The target is a bacterial DUF4242 domain-containing protein.

Target sequence: MFITIEHQIHDSAGFQQCAERVFPLPEALHVHQFLPAEDLSRAVCLYEAPSIDRLRDYLDPLLGQTSTQRYFPVAEAHAIGLPMQQLA

Starting antibody Fv, with VH and VL each numbered sequentially: VH: QVQLQQSGPRLVRPSQTLSLTCAISGDSLKTFGVSWSWIRQSPSRGLEWLGRTFWAGDFHNDYAVSVKSRITVNPDTSRNQFTLQLNSVTPEDTALYYCARYAQIIDPQPGIGIDYWGQGTLVTVSS VL: QSALTQPASVSGSPGQSITISCTGTSSDVEDIRAVNWYQQHPDKAPKVLLYEVSKRASGVSSRFSGSKSGNTASLTISGLQAEDQADYHCSSRGTNEQLVFGGGTKLTVL

This is the structural model for those sequences.
């Protein structure tokens, strides 16, 4: 499923250091977009994952010291510009 | 196309400061998610990461434990370059010095590593 | 002494397979999945060969493969060719924002 993440970034330098540890992603998780604001106060990501809980359980421990993440599922039928879905 | 061009003296006396410059073309020092590193190579120690600078609203540095008391990495945004300063050098600092870009490698999926290296500068520390 | 242990040299004949190991402590290998391999020909800067243990950089032959076990990553080169003669370096992310390298392995193709 496609999931959007809104990052509220409290510590930009710390966020970059923590974000490096996001990689490598677990095999079930895929990042398609990372869209930081020019002032580095926030970012938006597009992920593919089996569930929000699987994605949150991976990202919150890694990023939570430097940012607050909010997760919501994408309404795929109404979305414009999603990457090609991969067949399972 | 990213290119890293190094400059600086090749001979330094013991106890002096080693100073090298890396000029960046095809990218910016202020690119978020990228860091700018100094790495050296010697026969006895192989490759050794020394430190980096990176932009995240201002410039931040991380240094290798082995040199952090003697090293400074200085960004210069007006010239789009960054410098290595290594104080109080000894003959054990004789090495081939590289600057490098540490970035996401996206092919076919995101990873992280060094994707561009400078040409290298052999610095000899001797009296 | 390098933070990561590699054999100083390995050799093989054309067409054979060889393996180069890279081992570190848990602090020098914060995440075994984050091990990269760099190839360096004489008088040239290194270039990335494998990243995240087993992912090949663009243009790298499928003869190069990687694996992991515990705190050890391994580079395997199958079907050795003369141009594979080079130095091979592993790197890993360490704790406290460190980047660490192995001592390097000189591969000789006989």
């Amino acid at each position: 499923m496609f999931i959007t993440i809104e990052h509220q970034i409290h510590d930009s330098a710390g966020f970059q250091q923590c974000a490096e540890r996001v990689f490598p992603l677990p095999e079930a998780l895929h990042v398609h977009q990372f869209l930081p604001a020019e002032d580095l106060s926030r970012a938006v990501c597009l992920y593919e994952a089996p569930s929000i809980d699987r994605l949150r359980d991976y990202l919150d421990p890694l990023l939570g010291q430097t940012s607050t993440q909010r997760y919501f599922p994408v309404a795929e039928a109404h979305a414009i510009g999603l990457p090609m879905q991969q067949l399972a | 196309q990213v290119q890293l061009q190094q400059s600086g003296p090749r001979l330094v006396r013991p106890s002096q400061t080693l100073s090298l410059t890396c000029a960046i073309s095809g990218d910016s020092l202020k690119t978020f998610g990228v860091s700018w590193s100094w790495i050296r190579q010697s026969p006895s120690r192989g490759l050794e990461w020394l430190g980096r600078t990176f932009w995240a609203g201002d410039f931040h540095n991380d240094y290798a434990v082995s040199v952090k008391s003697r090293i400074t990495v200085n960004p210069d945004t007006s010239r789009n370059q960054f410098t290595l300063q290594l104080n109080s050098v000894t003959p054990e600092d004789t090495a081939l010095y590289y600057c490098a870009r540490y970035a996401q490698i996206i092919d076919p999926q995101p990873g992280i590593g060094i994707d561009y290296w400078g040409q290298g500068t052999l610095v000899t520390v001797s009296s | 002494q390098s933070a990561l242990t590699q054999p100083a040299s390995v050799s093989g004949s054309p067409g054979q397979s060889i393996t180069i190991s890279c081992t570190g402590t848990s602090s020098d290998v914060e995440d075994i999945r984050a091990v990269n391999w760099y190839q360096q020909h004489p008088d040239k800067a290194p270039k990335v060969l494998l990243y995240e243990v087993s992912k090949r950089a663009s243009g790298v032959s499928s003869r190069f493969s990687g694996s992991k076990s515990g705190n050890t990553a391994s580079l395997t080169i199958s079907g050795l060719q003369a141009e594979d003669q080079a130095d091979y370096h592993c790197s890993s992310r360490g704790t406290n924002e460190q980047l660490v390298f192995g001592g390097g392995t000189k591969l000789t193709v006989l």

All structures and effects on binding described here come from computation, not from experiment.

The first design makes the edits VH H60L/VL E52R in the starting Fv, its parent, where the histidine rests on target A13 and the glutamate on target P24. Computed binding goes down sharply. The complex cannot be modelled with confidence, so contacts offer no explanation, and neither edit is kept.

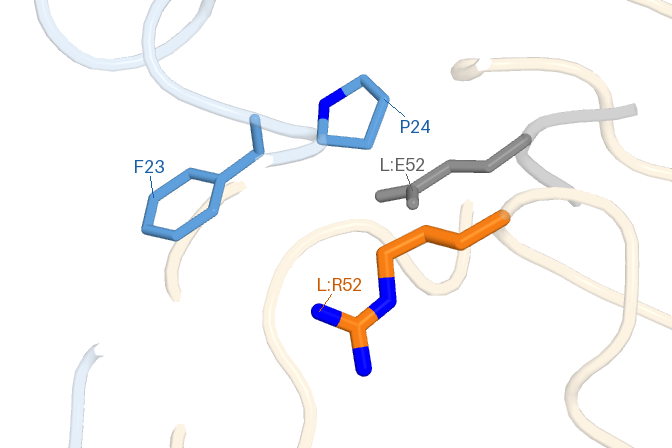
VL E52R beside target F23 and P24, with the old side chain gray, the new one orange and target residues blue. Throughout, dashed lines are the polar contacts of just the one model drawn; some don't hold up in repeat predictions, and the text doesn't count them.

VH F32L/VH Q104V alters a CDR-H1 ring lying against target F15, Q16, F34, P36 and L40, and a CDR-H3 glutamine against target F23. The design scores above the parent and replaces it. The leucine retains target P36 and L40, and the valine stays on F23. A nonpolar valine may suit that aromatic neighbor better, though either edit could supply the gain.

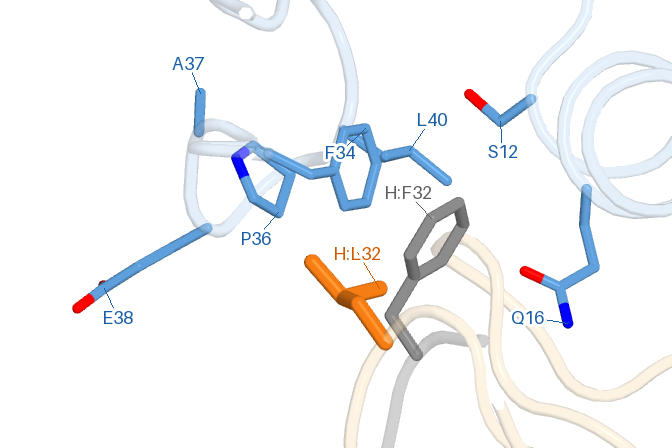
VH F32L among target residues including Q16, F34, P36 and L40.

VL E30K/VL E97D changes two glutamates that form salt bridges with target R21. The pair is computed to be unfavorable and is dropped. The aspartate keeps its bridge but loses a contact with target Q17, while the lysine puts a positive charge beside R21. Repulsion is a plausible cost.

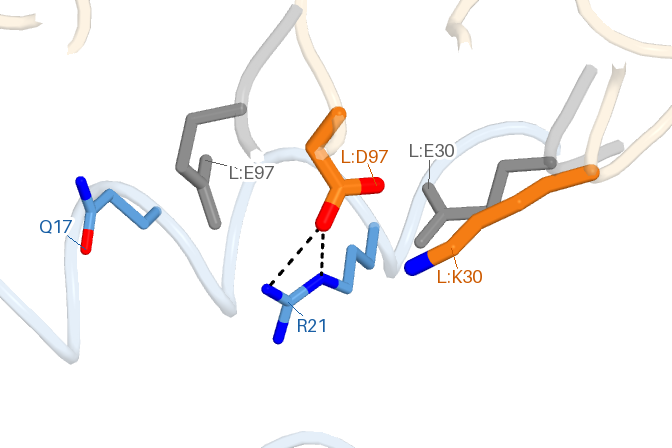
VL E30K/VL E97D with target Q17 and R21.

VH P110L replaces a CDR-H3 proline that contacts target F23 and V31. It is predicted to be tolerated, with no real gain, and the parent stands. The leucine finds no stable partner, but VH I105 reaches target F34 and VH V104 shifts from target F23 to E20. Gains and losses along the loop may cancel.

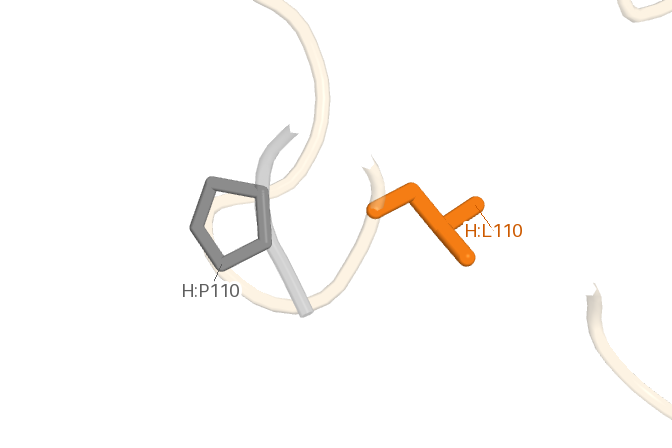
VH P110L, with the old binder overlaid on the new pose and no target residue near enough to draw.

In VH Y102N/VL R33L, the outgoing tyrosine grazes target E20 and the outgoing arginine leans on target P24. The design is far inferior by the score and is set aside. No reliable pose emerges, leaving the cause open.

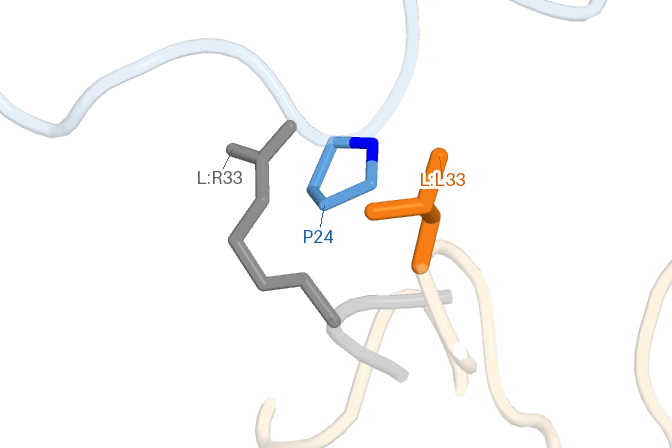
VL R33L beside target P24.

VH V34H/VL R33Y varies the same arginine on target P24, along with a valine lightly touching target Q16. Computed binding goes down, and the parent stays. Both new rings only skim these partners, so looser packing on P24 may contribute.

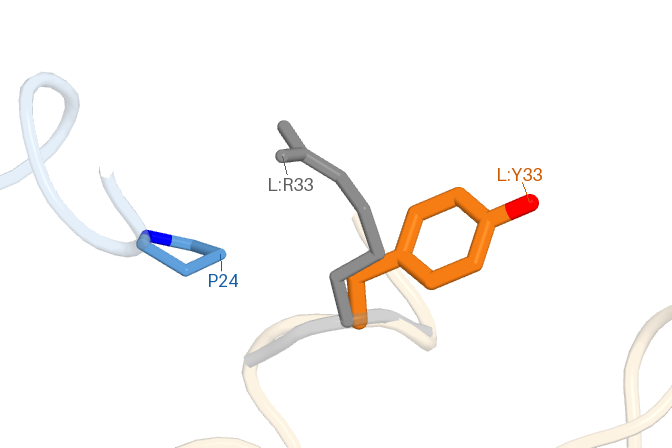
VL R33Y beside target P24.

VH G111R adds a side chain where CDR-H3 just brushes target F23. The edit is predicted to be advantageous and is carried forward. The arginine has no lasting target contact, but VL R33 gains a hydrogen bond to the backbone of target P24. The benefit seems indirect, perhaps from restricting a loop that glycine leaves flexible.

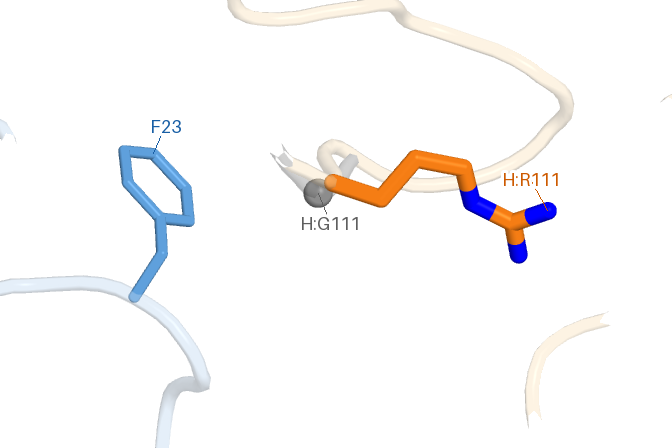
VH G111R near target F23.

VL R93E reverses the charge of a CDR-L3 residue that hydrogen-bonds to the backbone of target E20 and F23 and lies against R21. The design scores far below the parent and is discarded. Its pose is uncertain, but glutamate cannot donate hydrogen bonds to backbone carbonyls as arginine does, which likely matters at the end of this target helix.

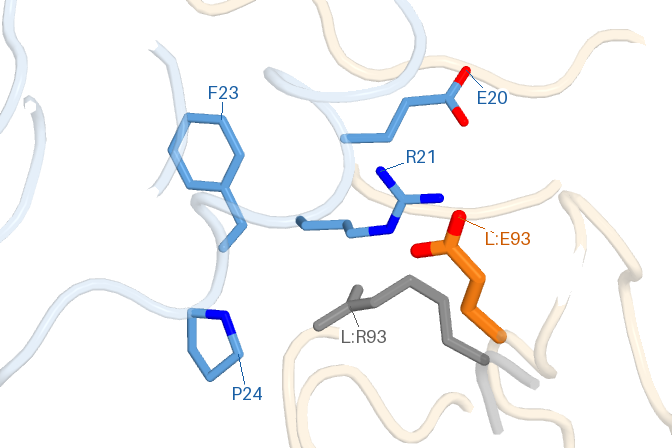
VL R93E with target E20, R21, F23 and P24.

VH I112P/VL E97T replaces an isoleucine seated on target E20 and F23 and a glutamate paired with target R21. Computed binding goes down steeply, so neither is retained. The proline loses steady contact, and the threonine touches only target Q17. Lost packing and the missing salt bridge may both count.

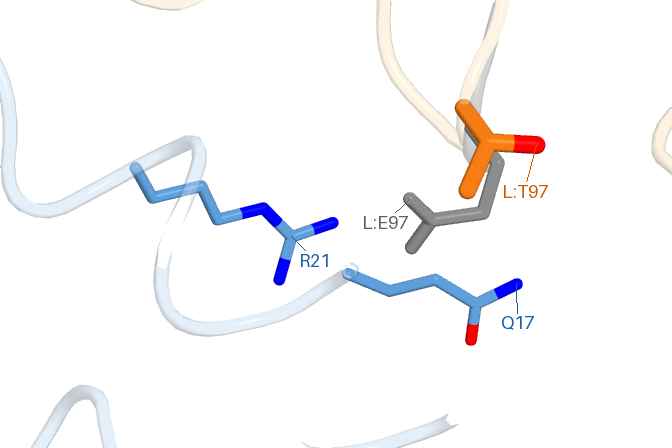
VL E97T with target Q17 and R21.

VH Q109E/VH I112R changes that isoleucine again, plus a glutamine in marginal contact with target H30. The pair is predicted to be highly damaging and is dropped. The glutamate holds no contact, while the arginine preserves the packing and hydrogen-bonds to the backbone of target E20. VL R33 loses its bond to target P24, but the contacts hardly explain so large a fall.

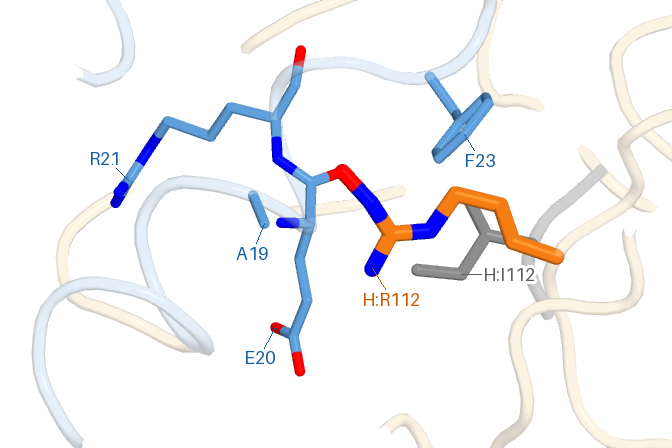
VH I112R with target A19, E20, R21 and F23.

VH G33L/VL Q98F alters a CDR-H1 glycine that scarcely reaches target Q16 and a CDR-L3 glutamine with no regular partner. The design is superior by the score and becomes the parent. The leucine lies against target Q16 and F34, with a backbone hydrogen bond to Q16, while the phenylalanine grazes target E20. Elsewhere, VH A56 bonds to target S12, VH I106 meets target H32 and VH P110 meets target L25, although hydrogen bonds to target Q17 and P24 disappear. Broader packing probably helps, but neither edit is tested alone.

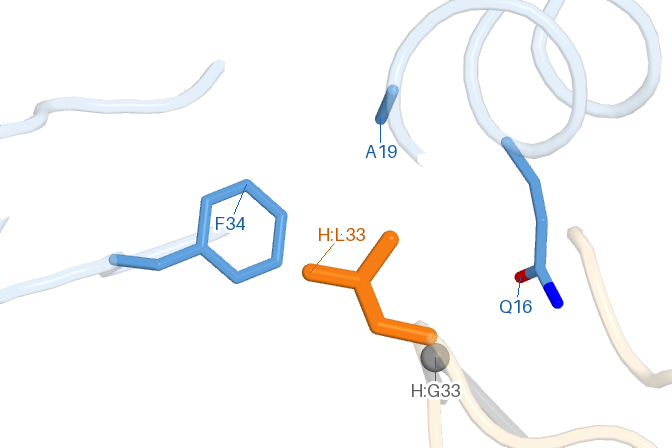
VH G33L with target Q16, A19 and F34.

VL R33N/VL E52R changes two residues resting on target P24. It is computed to be strongly unfavorable, and the parent is unchanged. The new arginine still reaches P24, but the asparagine does not, and CDR-H3 loses packing on target L25, H30 and H32. The original pair may help seat the neighboring VH loop.

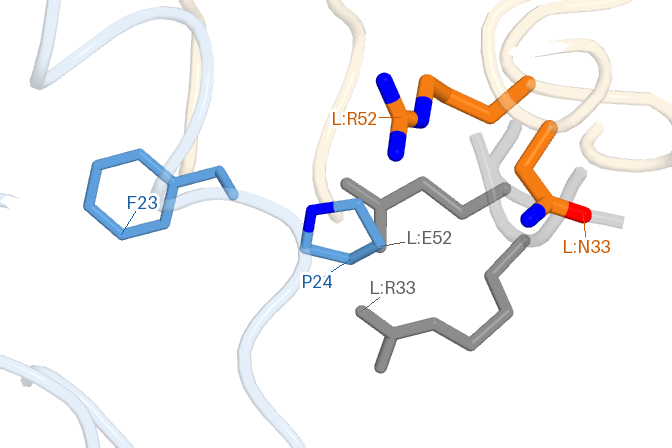
VL R33N/VL E52R with target F23 and P24.

VH L33F/VL R93W enlarges the leucine on target Q16 and F34 and replaces the arginine bonded to the backbone of target E20 and F23. The result scores far below the parent and is not kept. The phenylalanine spreads onto target F15, A19, P36 and L40, while the tryptophan meets target R21 without making the backbone bonds. As with VL R93E, losing those bonds is a likely cost, though the larger VH side chain could share the blame.

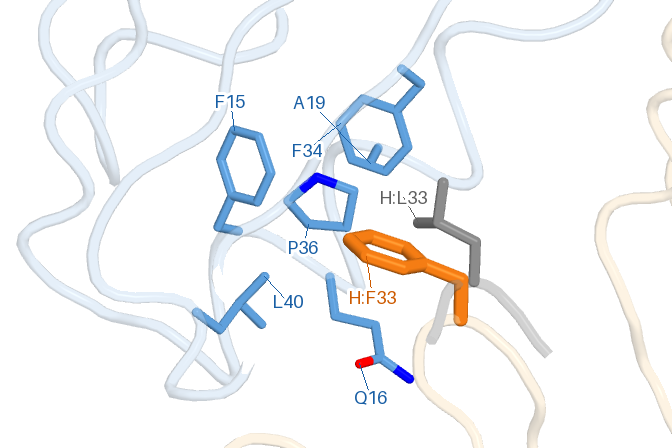
VH L33F with target F15, Q16, A19, F34, P36 and L40.

In VH H60F/VH I106F, the original residues contact target A13 and H32, respectively. Computed binding goes down, and both edits are dropped. VH F60 stays on A13, but VH F106 only brushes target V31 and H32, and VH P110 leaves target L25 and H30. The bulkier ring may disturb the fit of CDR-H3 along this strand.

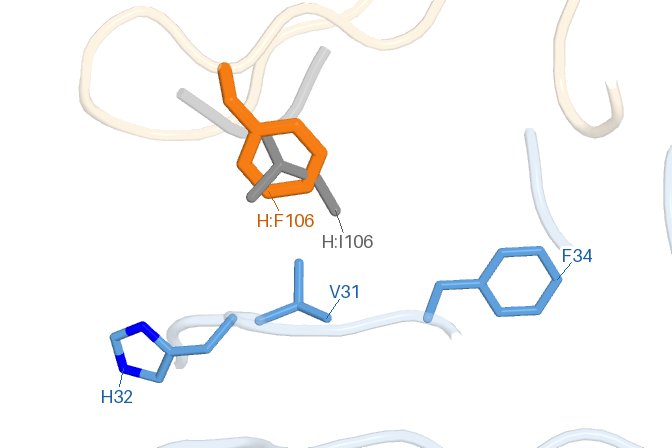
VH I106F with target V31, H32 and F34.

VH S35Q/VH G57I enlarges two small residues in faint contact with target E20 and L40, respectively. The design is much inferior by the score, so the parent remains. The glutamine hydrogen-bonds to E20 and the isoleucine meets target S12, but VH V34, VH A56 and VL R93 lose backbone-mediated bonds with target Q16, S12 and E20. Added bulk may push these partners out of alignment.

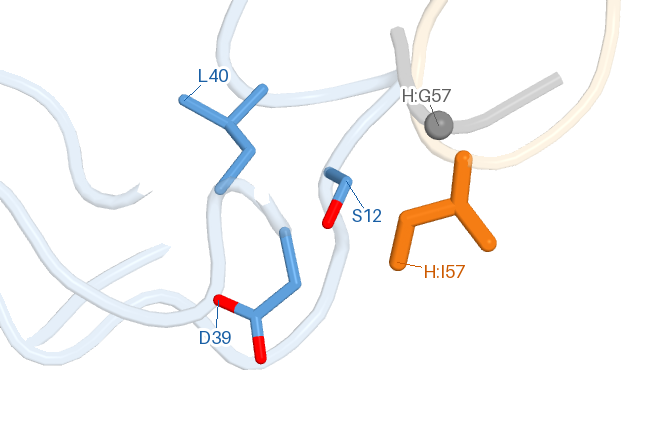
VH G57I with target S12, D39 and L40.

VH L32F/VH F54V restores phenylalanine where leucine touches target F34, P36 and L40, and removes a CDR-H2 ring lying across target A13, Q16 and Q17. Computed binding is essentially unchanged, and the parent is retained. VH F32 adds target F15 and Q16, while VH V54 keeps only Q16. The edits may offset each other, or each may matter little.

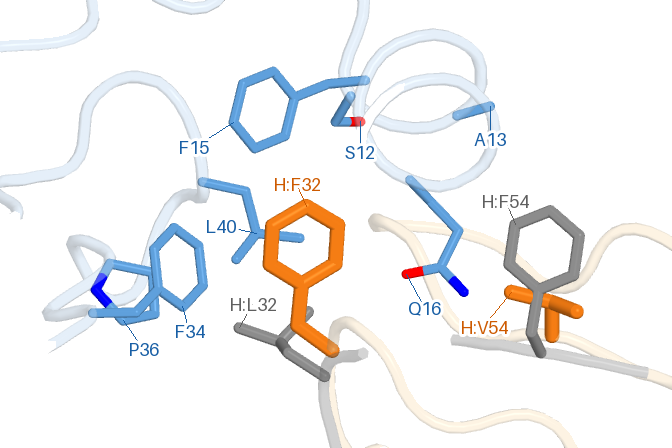
VH L32F/VH F54V with target residues including A13, F15, Q16, F34, P36 and L40.

The best design overall carries VH F32L/VH G33L/VH Q104V/VH G111R/VL Q98F. It scores far above the start, and its interface is modelled with confidence.

Final sequence: VH: QVQLQQSGPRLVRPSQTLSLTCAISGDSLKTLLVSWSWIRQSPSRGLEWLGRTFWAGDFHNDYAVSVKSRITVNPDTSRNQFTLQLNSVTPEDTALYYCARYAVIIDPQPRIGIDYWGQGTLVTVSS VL: QSALTQPASVSGSPGQSITISCTGTSSDVEDIRAVNWYQQHPDKAPKVLLYEVSKRASGVSSRFSGSKSGNTASLTISGLQAEDQADYHCSSRGTNEFLVFGGGTKLTVL

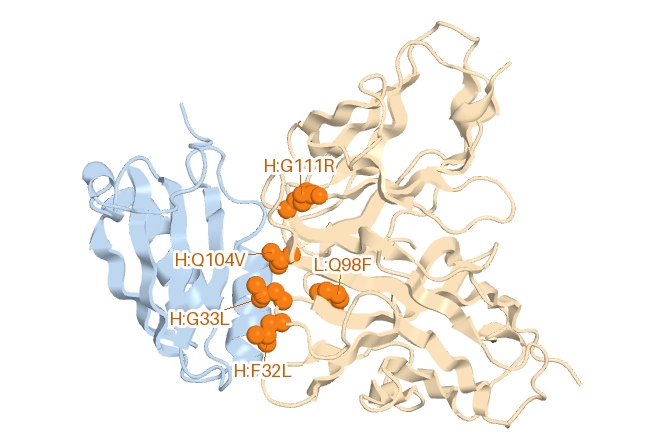
The whole final complex, with the target pale blue, the binder pale orange and side chains that differ from the start as orange spheres.

Against this target, the predictions favor nonpolar packing supported by well-placed polar contacts. Leucines at VH 32 and 33 cover target Q16, F34, P36 and L40, while VH F54, A56 and H60 line the target helix around A13. In CDR-H3, VH V104 and I112 meet target F23, and VH I106 and P110 follow the target strand from H30 to H32. Arginine is preferred to glycine at VH 111, apparently for indirect reasons.

The clearest polar preference is arginine at VL 93, bonding to the backbone of target E20 and F23. The favored model also pairs VH R52 with target E20 and VL E30 with target R21, and keeps VL R33 and E52 on target P24. The predictions, many from paired edits, argue against a positive charge at VL 30 or 52, against replacing VL R33, VL E97 or VH I112, and against added bulk that gains contacts at the expense of backbone hydrogen bonds.